Designing an antibody Fv against a bacterial YqgE/AlgH family protein

The target is a YqgE/AlgH family protein from Bacteria, possibly one domain of it: MDYQKEYQGSLKGQFLIAMPGLADPNFHQTVSYICEHTPQGAMGLIINRVHPDLTMGAVFKELNLESIPERDSLHIHLGGPVHTEQIFILHGPPFDWEACHQVTSSLALSNSKDVLEAIAKGGGPSPFIIAIGCGGWGRPP
The starting antibody Fv, each chain numbered sequentially from its first residue: VH: QVQLVESGGGLVKPGGSLRLSCVSSGFKVSNYYLSWVRQAPGGGLEWVANINGGESNIYYVDSVKGRFTSSRDNTKNSLFLQLNSLRAEDTGIYYCTRSLGVVMNWGQGTLVTVSS VL: DVVLTQSPLSLPVILGQPASISCRSSQSLQLALELIDLNWFQQRPGQSPRRLIYKMWPDTSGVPERFSGSGSGTDFTLEISRVEAEDVGIYYCMQSVGNERTFGQGTKVEIK

Predicted complex (target, then binder):
Amino acid sequence: MDYQKEYQGSLKGQFLIAMPGLADPNFHQTVSYICEHTPQGAMGLIINRVHPDLTMGAVFKELNLESIPERDSLHIHLGGPVHTEQIFILHGPPFDWEACHQVTSSLALSNSKDVLEAIAKGGGPSPFIIAIGCGGWGRPP
Amino acid sequence: QVQLVESGGGLVKPGGSLRLSCVSSGFKVSNYYLSWVRQAPGGGLEWVANINGGESNIYYVDSVKGRFTSSRDNTKNSLFLQLNSLRAEDTGIYYCTRSLGVVMNWGQGTLVTVSS
Amino acid sequence: DVVLTQSPLSLPVILGQPASISCRSSQSLQLALELIDLNWFQQRPGQSPRRLIYKMWPDTSGVPERFSGSGSGTDFTLEISRVEAEDVGIYYCMQSVGNERTFGQGTKVEIK
Repeated sequence: MDYQKEYQGSLKGQFLIAMPGLADPNFHQTVSYICEHTPQGAMGLIINRVHPDLTMGAVFKELNLESIPERDSLHIHLGGPVHTEQIFILHGPPFDWEACHQVTSSLALSNSKDVLEAIAKGGGPSPFIIAIGCGGWGRPP
Repeated sequence: QVQLVESGGGLVKPGGSLRLSCVSSGFKVSNYYLSWVRQAPGGGLEWVANINGGESNIYYVDSVKGRFTSSRDNTKNSLFLQLNSLRAEDTGIYYCTRSLGVVMNWGQGTLVTVSS
Repeated sequence: DVVLTQSPLSLPVILGQPASISCRSSQSLQLALELIDLNWFQQRPGQSPRRLIYKMWPDTSGVPERFSGSGSGTDFTLEISRVEAEDVGIYYCMQSVGNERTFGQGTKVEIK
């Protein structure tokens, strides 16, 4: 993955923009938000790809969650090639959800049912985007 | 209702080939994480192949790499597993699955027996 | 490669009493992004497996509340708070770290 590095240390909370010559089909022409960055590697979400067909209404139905029409029509993002069965929610406050990983003072990444249920009913954190899968970038020790 | 129906199993000699099919209904196979899982006689389960959200991202368990190939046909709403160079240890019931988050469904399985 | 070791491999149970099954991983299943990458499956006699616990929370598709998962790191437990006759079968833990998926050996649950 070829990204322009603007900053030493952790990239947590930063955007990575794929360079024009990048040929990896998983990341070609993508913008990724880095949700975790350690010496062992980084994880994040591609934020500029949407699923062409699947909406949250289908997901809420599969999960037997009560939902409102405005939330049923929400687009789902394709967040990357790792954990591609896992739903992630990148969101603002509040941050007290069961599986909430705070990225910055204003944004967190959650992957638990309680957030989805709240969003389905018309509440939940704000703002938010919903993604399936994530990106992973490893560094050798 | 969501259904996955496996077919194509049977008795085959070592070194032979089979093609398994998983015909799906009630969902589009292109929208979900798909897997093949096999169960040996005696009960052990092994995840054989995973087809994740990207069409090019197929993972195989090491014992079948180079011998098994999985594919998806969106127009037939089907998942396929080509089994080549079969060995006795490949004997078992082969299930297809689909999942997204907590949602998971299994087919009924198709029996593959590899015996002389 | 991640190895999961279940204990016990055979579990006689008494109707109405609690029961538990242990799963130990050779590597931590605690992932970044607050994921714990352990699942539990049930296979009743003559049926396909079904998932009971997805990443340490129950599958909402008709899984009874008497099933719960606990644990972290390398040590995990499936608990049945009150055993019923329909709980007979084989239970498997499974990890899904990265692209690998591996199962424990299974625990056969039978009524005494």
Every structure and every binding outcome described here is a computed estimate; none has been measured.

1. The first design combines heavy-chain N57->T + heavy-chain L100->V, and its predicted binding is essentially unchanged, so the starting antibody remains the working design. N57, in CDR-H2, hydrogen-bonds to target N26; T57 only grazes that residue. L100, in CDR-H3, lies against target I87 and I132, while V100 touches L54 and I132. The modelled pose also shifts: heavy-chain N31 and K28 give up their polar contacts with target D53, while N31 and Y32 move onto H51 and P52. Valine is smaller than leucine but still nonpolar, which probably helps it suit this greasy patch, and the new contacts may offset the lost ones.

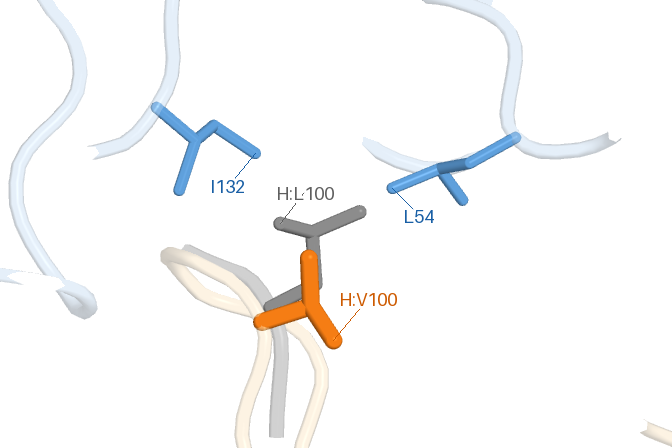
Close-up of heavy-chain L100->V, with the old binder laid onto the new pose: old side chain gray, new one orange, target L54 and I132 blue. Each close-up shows one of several predicted models, with close polar atoms joined by dashes; the text goes by what most predictions agree on, which may be fewer bonds.

2. Next come heavy-chain N52->R + heavy-chain S99->T, a pair strongly disfavored by the calculation; the working design stays as it was. N52 sits in CDR-H2 against target T84, and S99 sits in CDR-H3, where it hydrogen-bonds to target E85. With both substitutions in place, the model no longer settles on a reliable arrangement of the complex, so there are no new contacts to interpret. Arginine is much longer than asparagine and carries a charge, so it may not fit where N52 rests. Serine to threonine is the milder change, but the two were not tried separately and neither can be singled out.

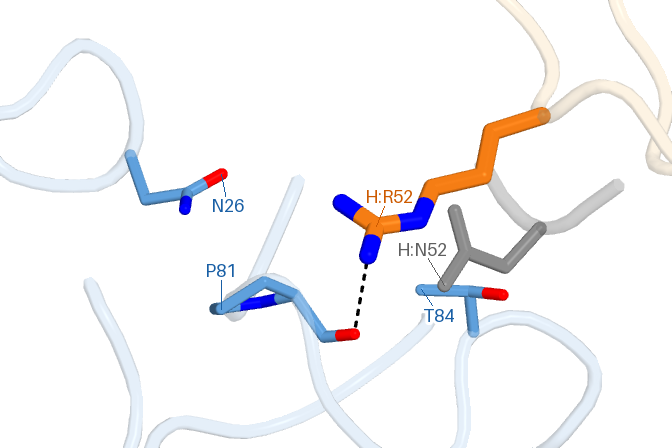
Close-up of heavy-chain N52->R, with target N26, P81 and T84.

3. Heavy-chain L100->T is a single substitution, and it is predicted to weaken binding severely. The working design keeps L100 and its contacts with target I87 and I132. For T100 the model gives no dependable placement. Threonine is close to valine in size but carries a hydroxyl group, so the likely problem is polarity set against a nonpolar surface. Because nothing else changes here, the predicted loss belongs to this position alone.

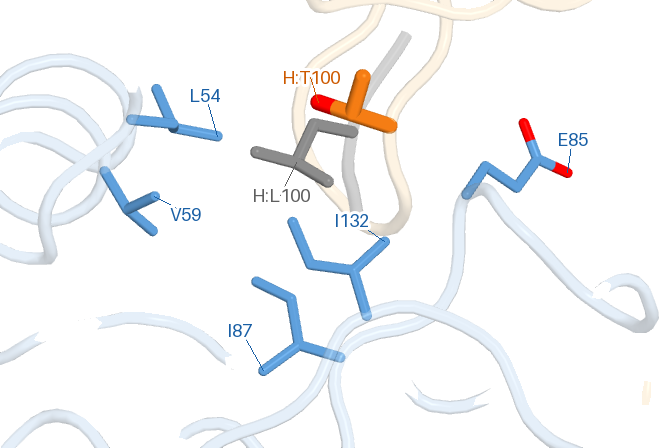
Close-up of heavy-chain L100->T, with the variant laid onto the earlier design's pose and target L54, V59, E85, I87 and I132 shown.

4. The same heavy-chain position changes again in L100->R + light-chain K55->Q. Predicted binding is far weaker, and the working design is not replaced. In that design, L100 covers target I87 and I132, while K55, in CDR-L2, lies along target Q86. Neither new side chain has a trustworthy modelled position. A charged arginine is a poor match for two isoleucines, which may account for much of the loss, though the exchange of lysine for neutral glutamine could contribute as well.

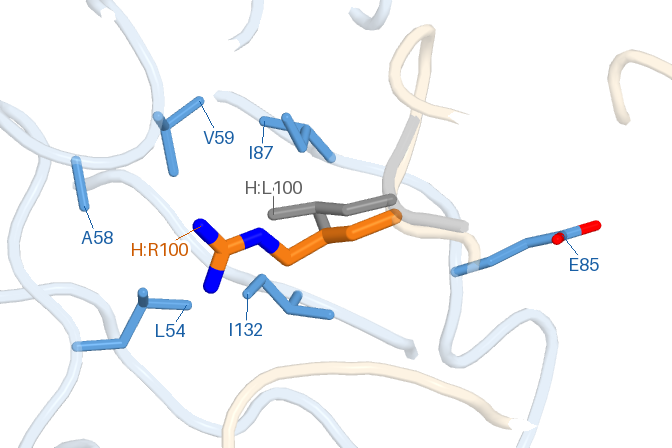
Close-up of heavy-chain L100->R, with the variant laid onto the earlier design's pose and target L54, A58, V59, E85, I87 and I132 shown.

5. Heavy-chain Y33->D + heavy-chain L100->H is predicted to be harmless: the design comes out level with the working design, which is kept. Y33, in CDR-H1, rests on target T84 and E85; D33 hydrogen-bonds to T84 instead. H100 keeps the contact with I132 but not the one with I87. Around them, heavy-chain Y32 loses its hydrogen bond to E62 and N52 its contact with T84, while light-chain Y54 gains a hydrogen bond to the backbone of E85. Histidine is polar, but its aromatic ring can still lie against a nonpolar side chain, which may be why it is tolerated in this pairing.

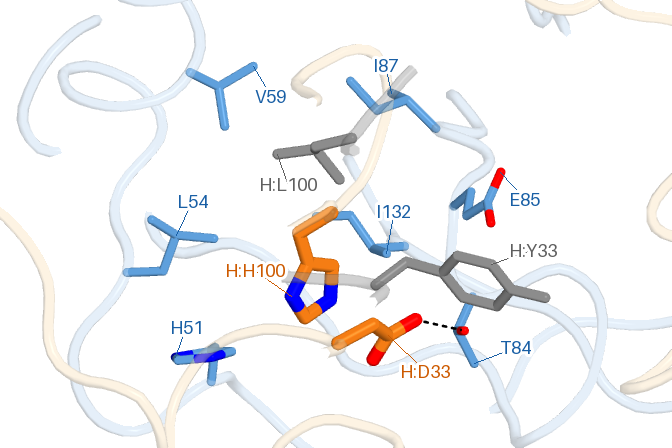
Close-up of heavy-chain Y33->D and L100->H, with target H51, L54, V59, T84, E85, I87 and I132.

6. With heavy-chain N31->D + light-chain A32->I, predicted binding is weaker, a clear loss though not among the most severe, and the working design stands. N31, in CDR-H1, hydrogen-bonds to target D53 and leans on L54. A32, in CDR-L1, makes only slight contact with target E36 and M43. The model finds no reliable pose for the changed pair. Aspartate would bring a negative charge toward the negatively charged D53, so repulsion is a reasonable suspicion, but the bulkier isoleucine on the light chain may share the blame.

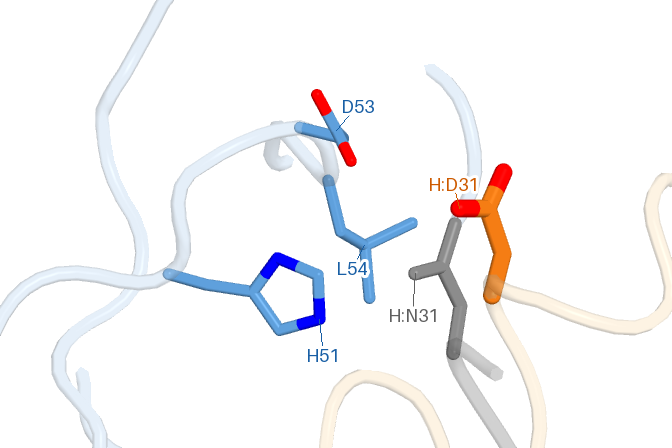
Close-up of heavy-chain N31->D, with target H51, D53 and L54.

7. Heavy-chain Y32->L leaves predicted binding about where it was, and the working design is retained. Y32, in CDR-H1, hydrogen-bonds to target E62. Leucine cannot form that bond through its side chain and merely brushes the glutamate. Elsewhere, the K28 and N31 contacts with D53 disappear, as does the L100 contact with I132, while heavy-chain S99 settles against E85 and light-chain L31 against H83. The hydrogen bond from Y32 therefore seems dispensable in the model, perhaps because these other contacts make up for it.

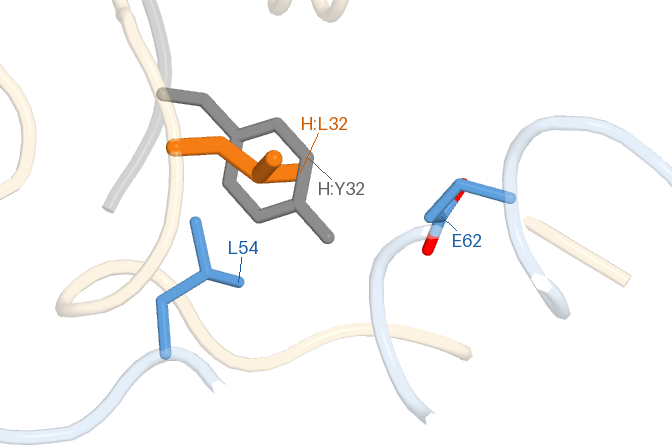
Close-up of heavy-chain Y32->L, with target L54 and E62.

8. Light-chain L35->Q is favored by the calculation: predicted binding is stronger, and this becomes the working design. L35, in CDR-L1, touches target F88 and N111. Q35 instead hydrogen-bonds to Q86 and N111. Nearby, light-chain K55 gains a salt bridge with E85 and a hydrogen bond to Q86, while light-chain Y54 gives up its own hydrogen bond to Q86. Glutamine's polar side chain probably suits the neighboring glutamine and asparagine better than leucine does, and the substitution stands alone, so the predicted gain can be traced to it.

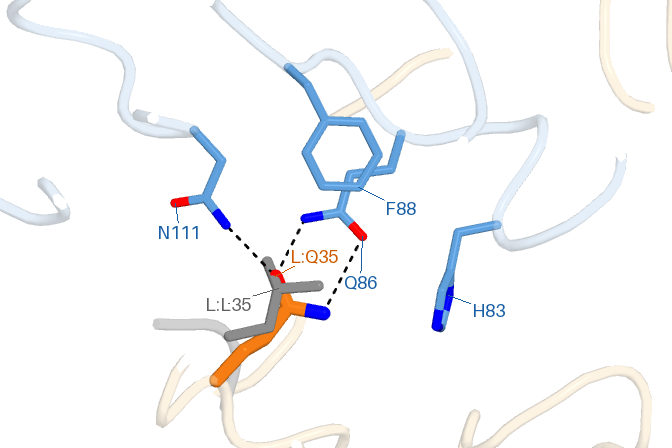
Close-up of light-chain L35->Q, with target H83, Q86, F88 and N111.

9. Heavy-chain V103->I, built on the design carrying Q35, makes no appreciable difference to predicted binding, and V103 is kept. This CDR-H3 residue lies against target E62 and L63, and isoleucine touches the same two residues. Both side chains are nonpolar and differ only modestly in size, which fits the flat result.

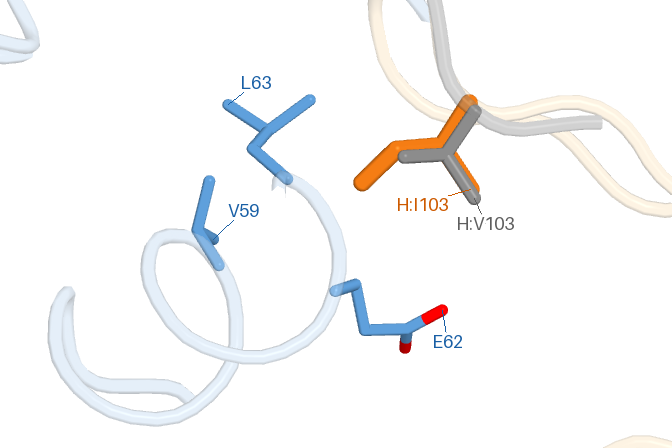
Close-up of heavy-chain V103->I, with target V59, E62 and L63.

10. Light-chain S61->T is likewise predicted to be neutral, and the working design does not change. S61, in CDR-L2, only skims target K113, and T61 has no lasting contact with the target at all. A residue this marginal to the modelled interface probably has little to lose or gain from one small polar side chain replacing another.

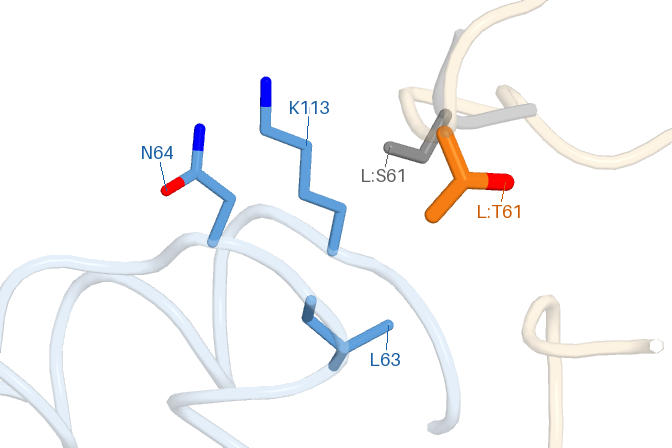
Close-up of light-chain S61->T, with target L63, N64 and K113.

11. Light-chain P58->K is predicted to strengthen binding, and the working design now carries K58 together with Q35. The contacts do not account for this. P58, in CDR-L2, has no stable contact with the target, and neither does K58. The visible gains are on the other chain, where Y32 and L100 both come to rest against target E62. Lysine adds a positive charge, but the model shows it with no settled partner, so the cause remains open.

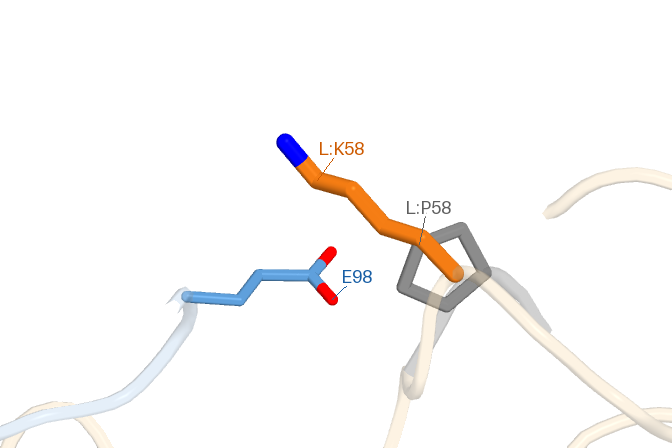
Close-up of light-chain P58->K, with target E98.

12. Heavy-chain V102->W + light-chain D37->N gives stronger predicted binding, and both substitutions are carried forward. V102, in CDR-H3, has only slight contact with target L63, whereas W102 covers L63, L65 and the side chain of K113. On the light chain, residue 37 in CDR-L1 grazes H83 before and after. There are losses too: heavy-chain Y32 no longer hydrogen-bonds to E62, L100 trades I132 for L63, and light-chain W57 leaves S112. The broad aromatic surface of tryptophan is a plausible source of the gain, but D37->N was never tested apart from it.

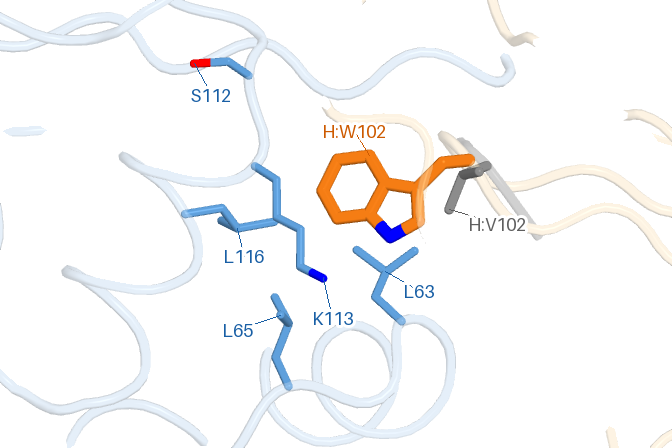
Close-up of heavy-chain V102->W, with target L63, L65, S112, K113 and L116.

13. Two glycines are replaced in heavy-chain G54->Y + heavy-chain G101->M, a pair predicted to be helpful, and the working design takes on both. G54, in CDR-H2, has no steady contact with the target; Y54 reaches H51, P52 and L78. G101, in CDR-H3, shares a backbone-to-backbone hydrogen bond with E85. M101 keeps that bond and adds contacts with L63, Q86 and I87. Heavy-chain Y32 leaves E62 and L100 leaves I87, while light-chain Y54 now rests on E85. Glycine has no side chain to offer, so the added contact surface probably helps, although the pair does not show how the benefit divides.

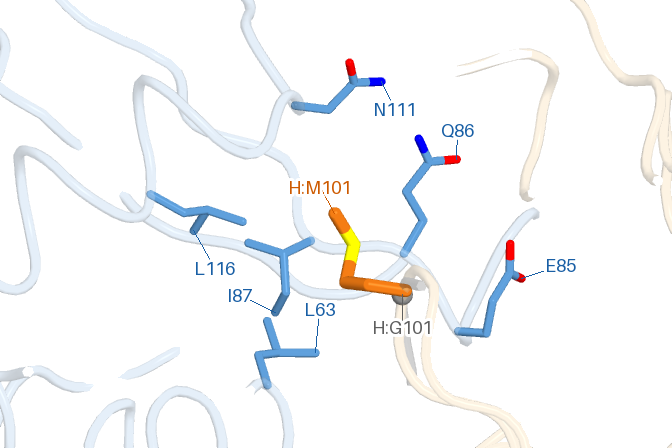
Close-up of heavy-chain G101->M, with target L63, E85, Q86, I87, N111 and L116.

14. Heavy-chain S99->I leaves predicted binding much as it was, and S99 remains. Both serine and isoleucine lie against target E85 from CDR-H3. With I99, heavy-chain W102 picks up contact with L65, but light-chain Q35 loses its hydrogen bond to Q86 and light-chain Y54 loses its contacts with E85. These changes may simply balance out.

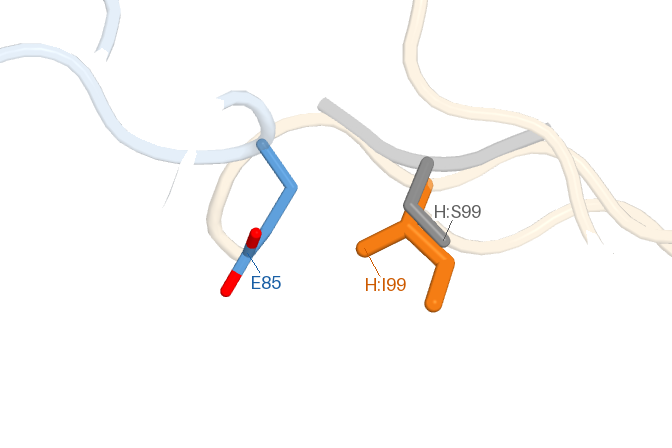
Close-up of heavy-chain S99->I, with target E85.

15. Heavy-chain Y54->K is also predicted to make little difference, so Y54 stays. The tyrosine touches target H51, P52 and L78; the lysine retains only P52. Since the shorter contact list costs nothing noticeable in the calculation, the contacts with H51 and L78 are probably not essential.

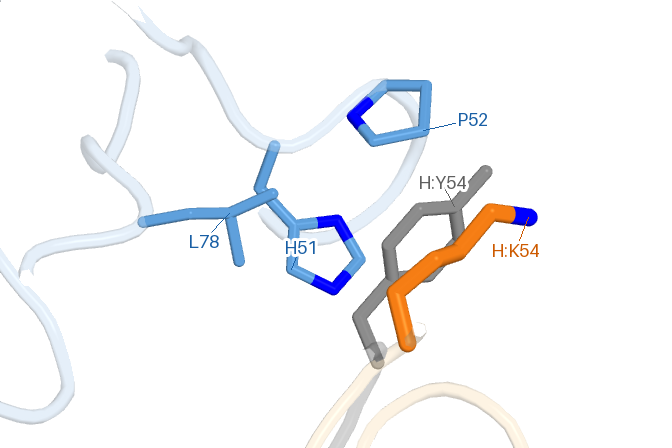
Close-up of heavy-chain Y54->K, with target H51, P52 and L78.

The best design overall is the one reached with Y54 and M101. It differs from the start by heavy-chain G54->Y + G101->M + V102->W and light-chain L35->Q + D37->N + P58->K, and its predicted binding is much stronger than that of the starting antibody.
Sequence of the best design: VH: QVQLVESGGGLVKPGGSLRLSCVSSGFKVSNYYLSWVRQAPGGGLEWVANINGYESNIYYVDSVKGRFTSSRDNTKNSLFLQLNSLRAEDTGIYYCTRSLMWVMNWGQGTLVTVSS VL: DVVLTQSPLSLPVILGQPASISCRSSQSLQLALEQINLNWFQQRPGQSPRRLIYKMWKDTSGVPERFSGSGSGTDFTLEISRVEAEDVGIYYCMQSVGNERTFGQGTKVEIK

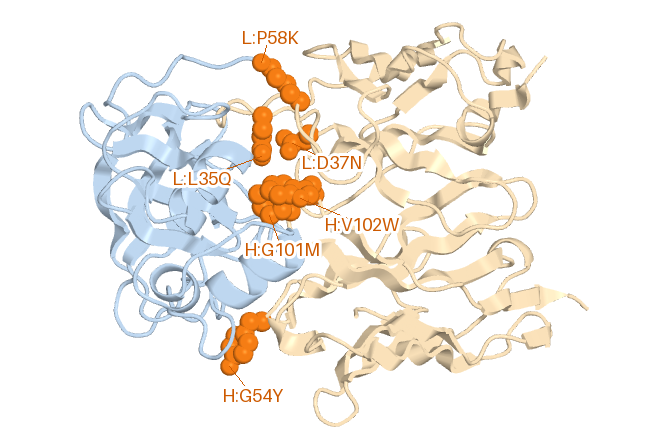
The whole final complex, with the target pale blue, the binder pale orange and the side chains that differ from the start shown as orange spheres.

What this target wants, as far as the predictions go, is a nonpolar heavy-chain CDR-H3 flanked by well-placed polar and positively charged groups. In the final model, L100, M101, W102 and V103 all gather on target L63, with V59, I87 and L116 close by. Position 100 is the most sensitive one tried. Leucine is the best-supported choice; valine and histidine held level, each alongside a second substitution; threonine alone was strongly disfavored, as was arginine in its pairing. At 103, valine and isoleucine serve equally well. Tryptophan at 102 and methionine at 101 look favorable, but each arrived with a partner.

On the light chain, the predictions favor a polar residue at 35, where glutamine reaches Q86 and N111. Lysine at 58 is also favored, for reasons the contacts leave unexplained. Acidic target residues offer partners for positive charge: in the final model, heavy-chain K28 pairs with D53, heavy-chain R98 with E62, and light-chain K55 and R101 with E85. R98 and R101 were never varied, and the K28 pairing vanished in two designs without a predicted penalty, so these contacts are not equally important.

The predictions advise against placing threonine at heavy-chain 100, and caution against arginine there. They also counsel care with an acidic residue at heavy-chain 31 near D53, and with arginine at heavy-chain 52, though both were tried only in pairs. Heavy-chain 32, 54 and 99 and light-chain 61 appear more forgiving, at least toward the single substitutions tried there.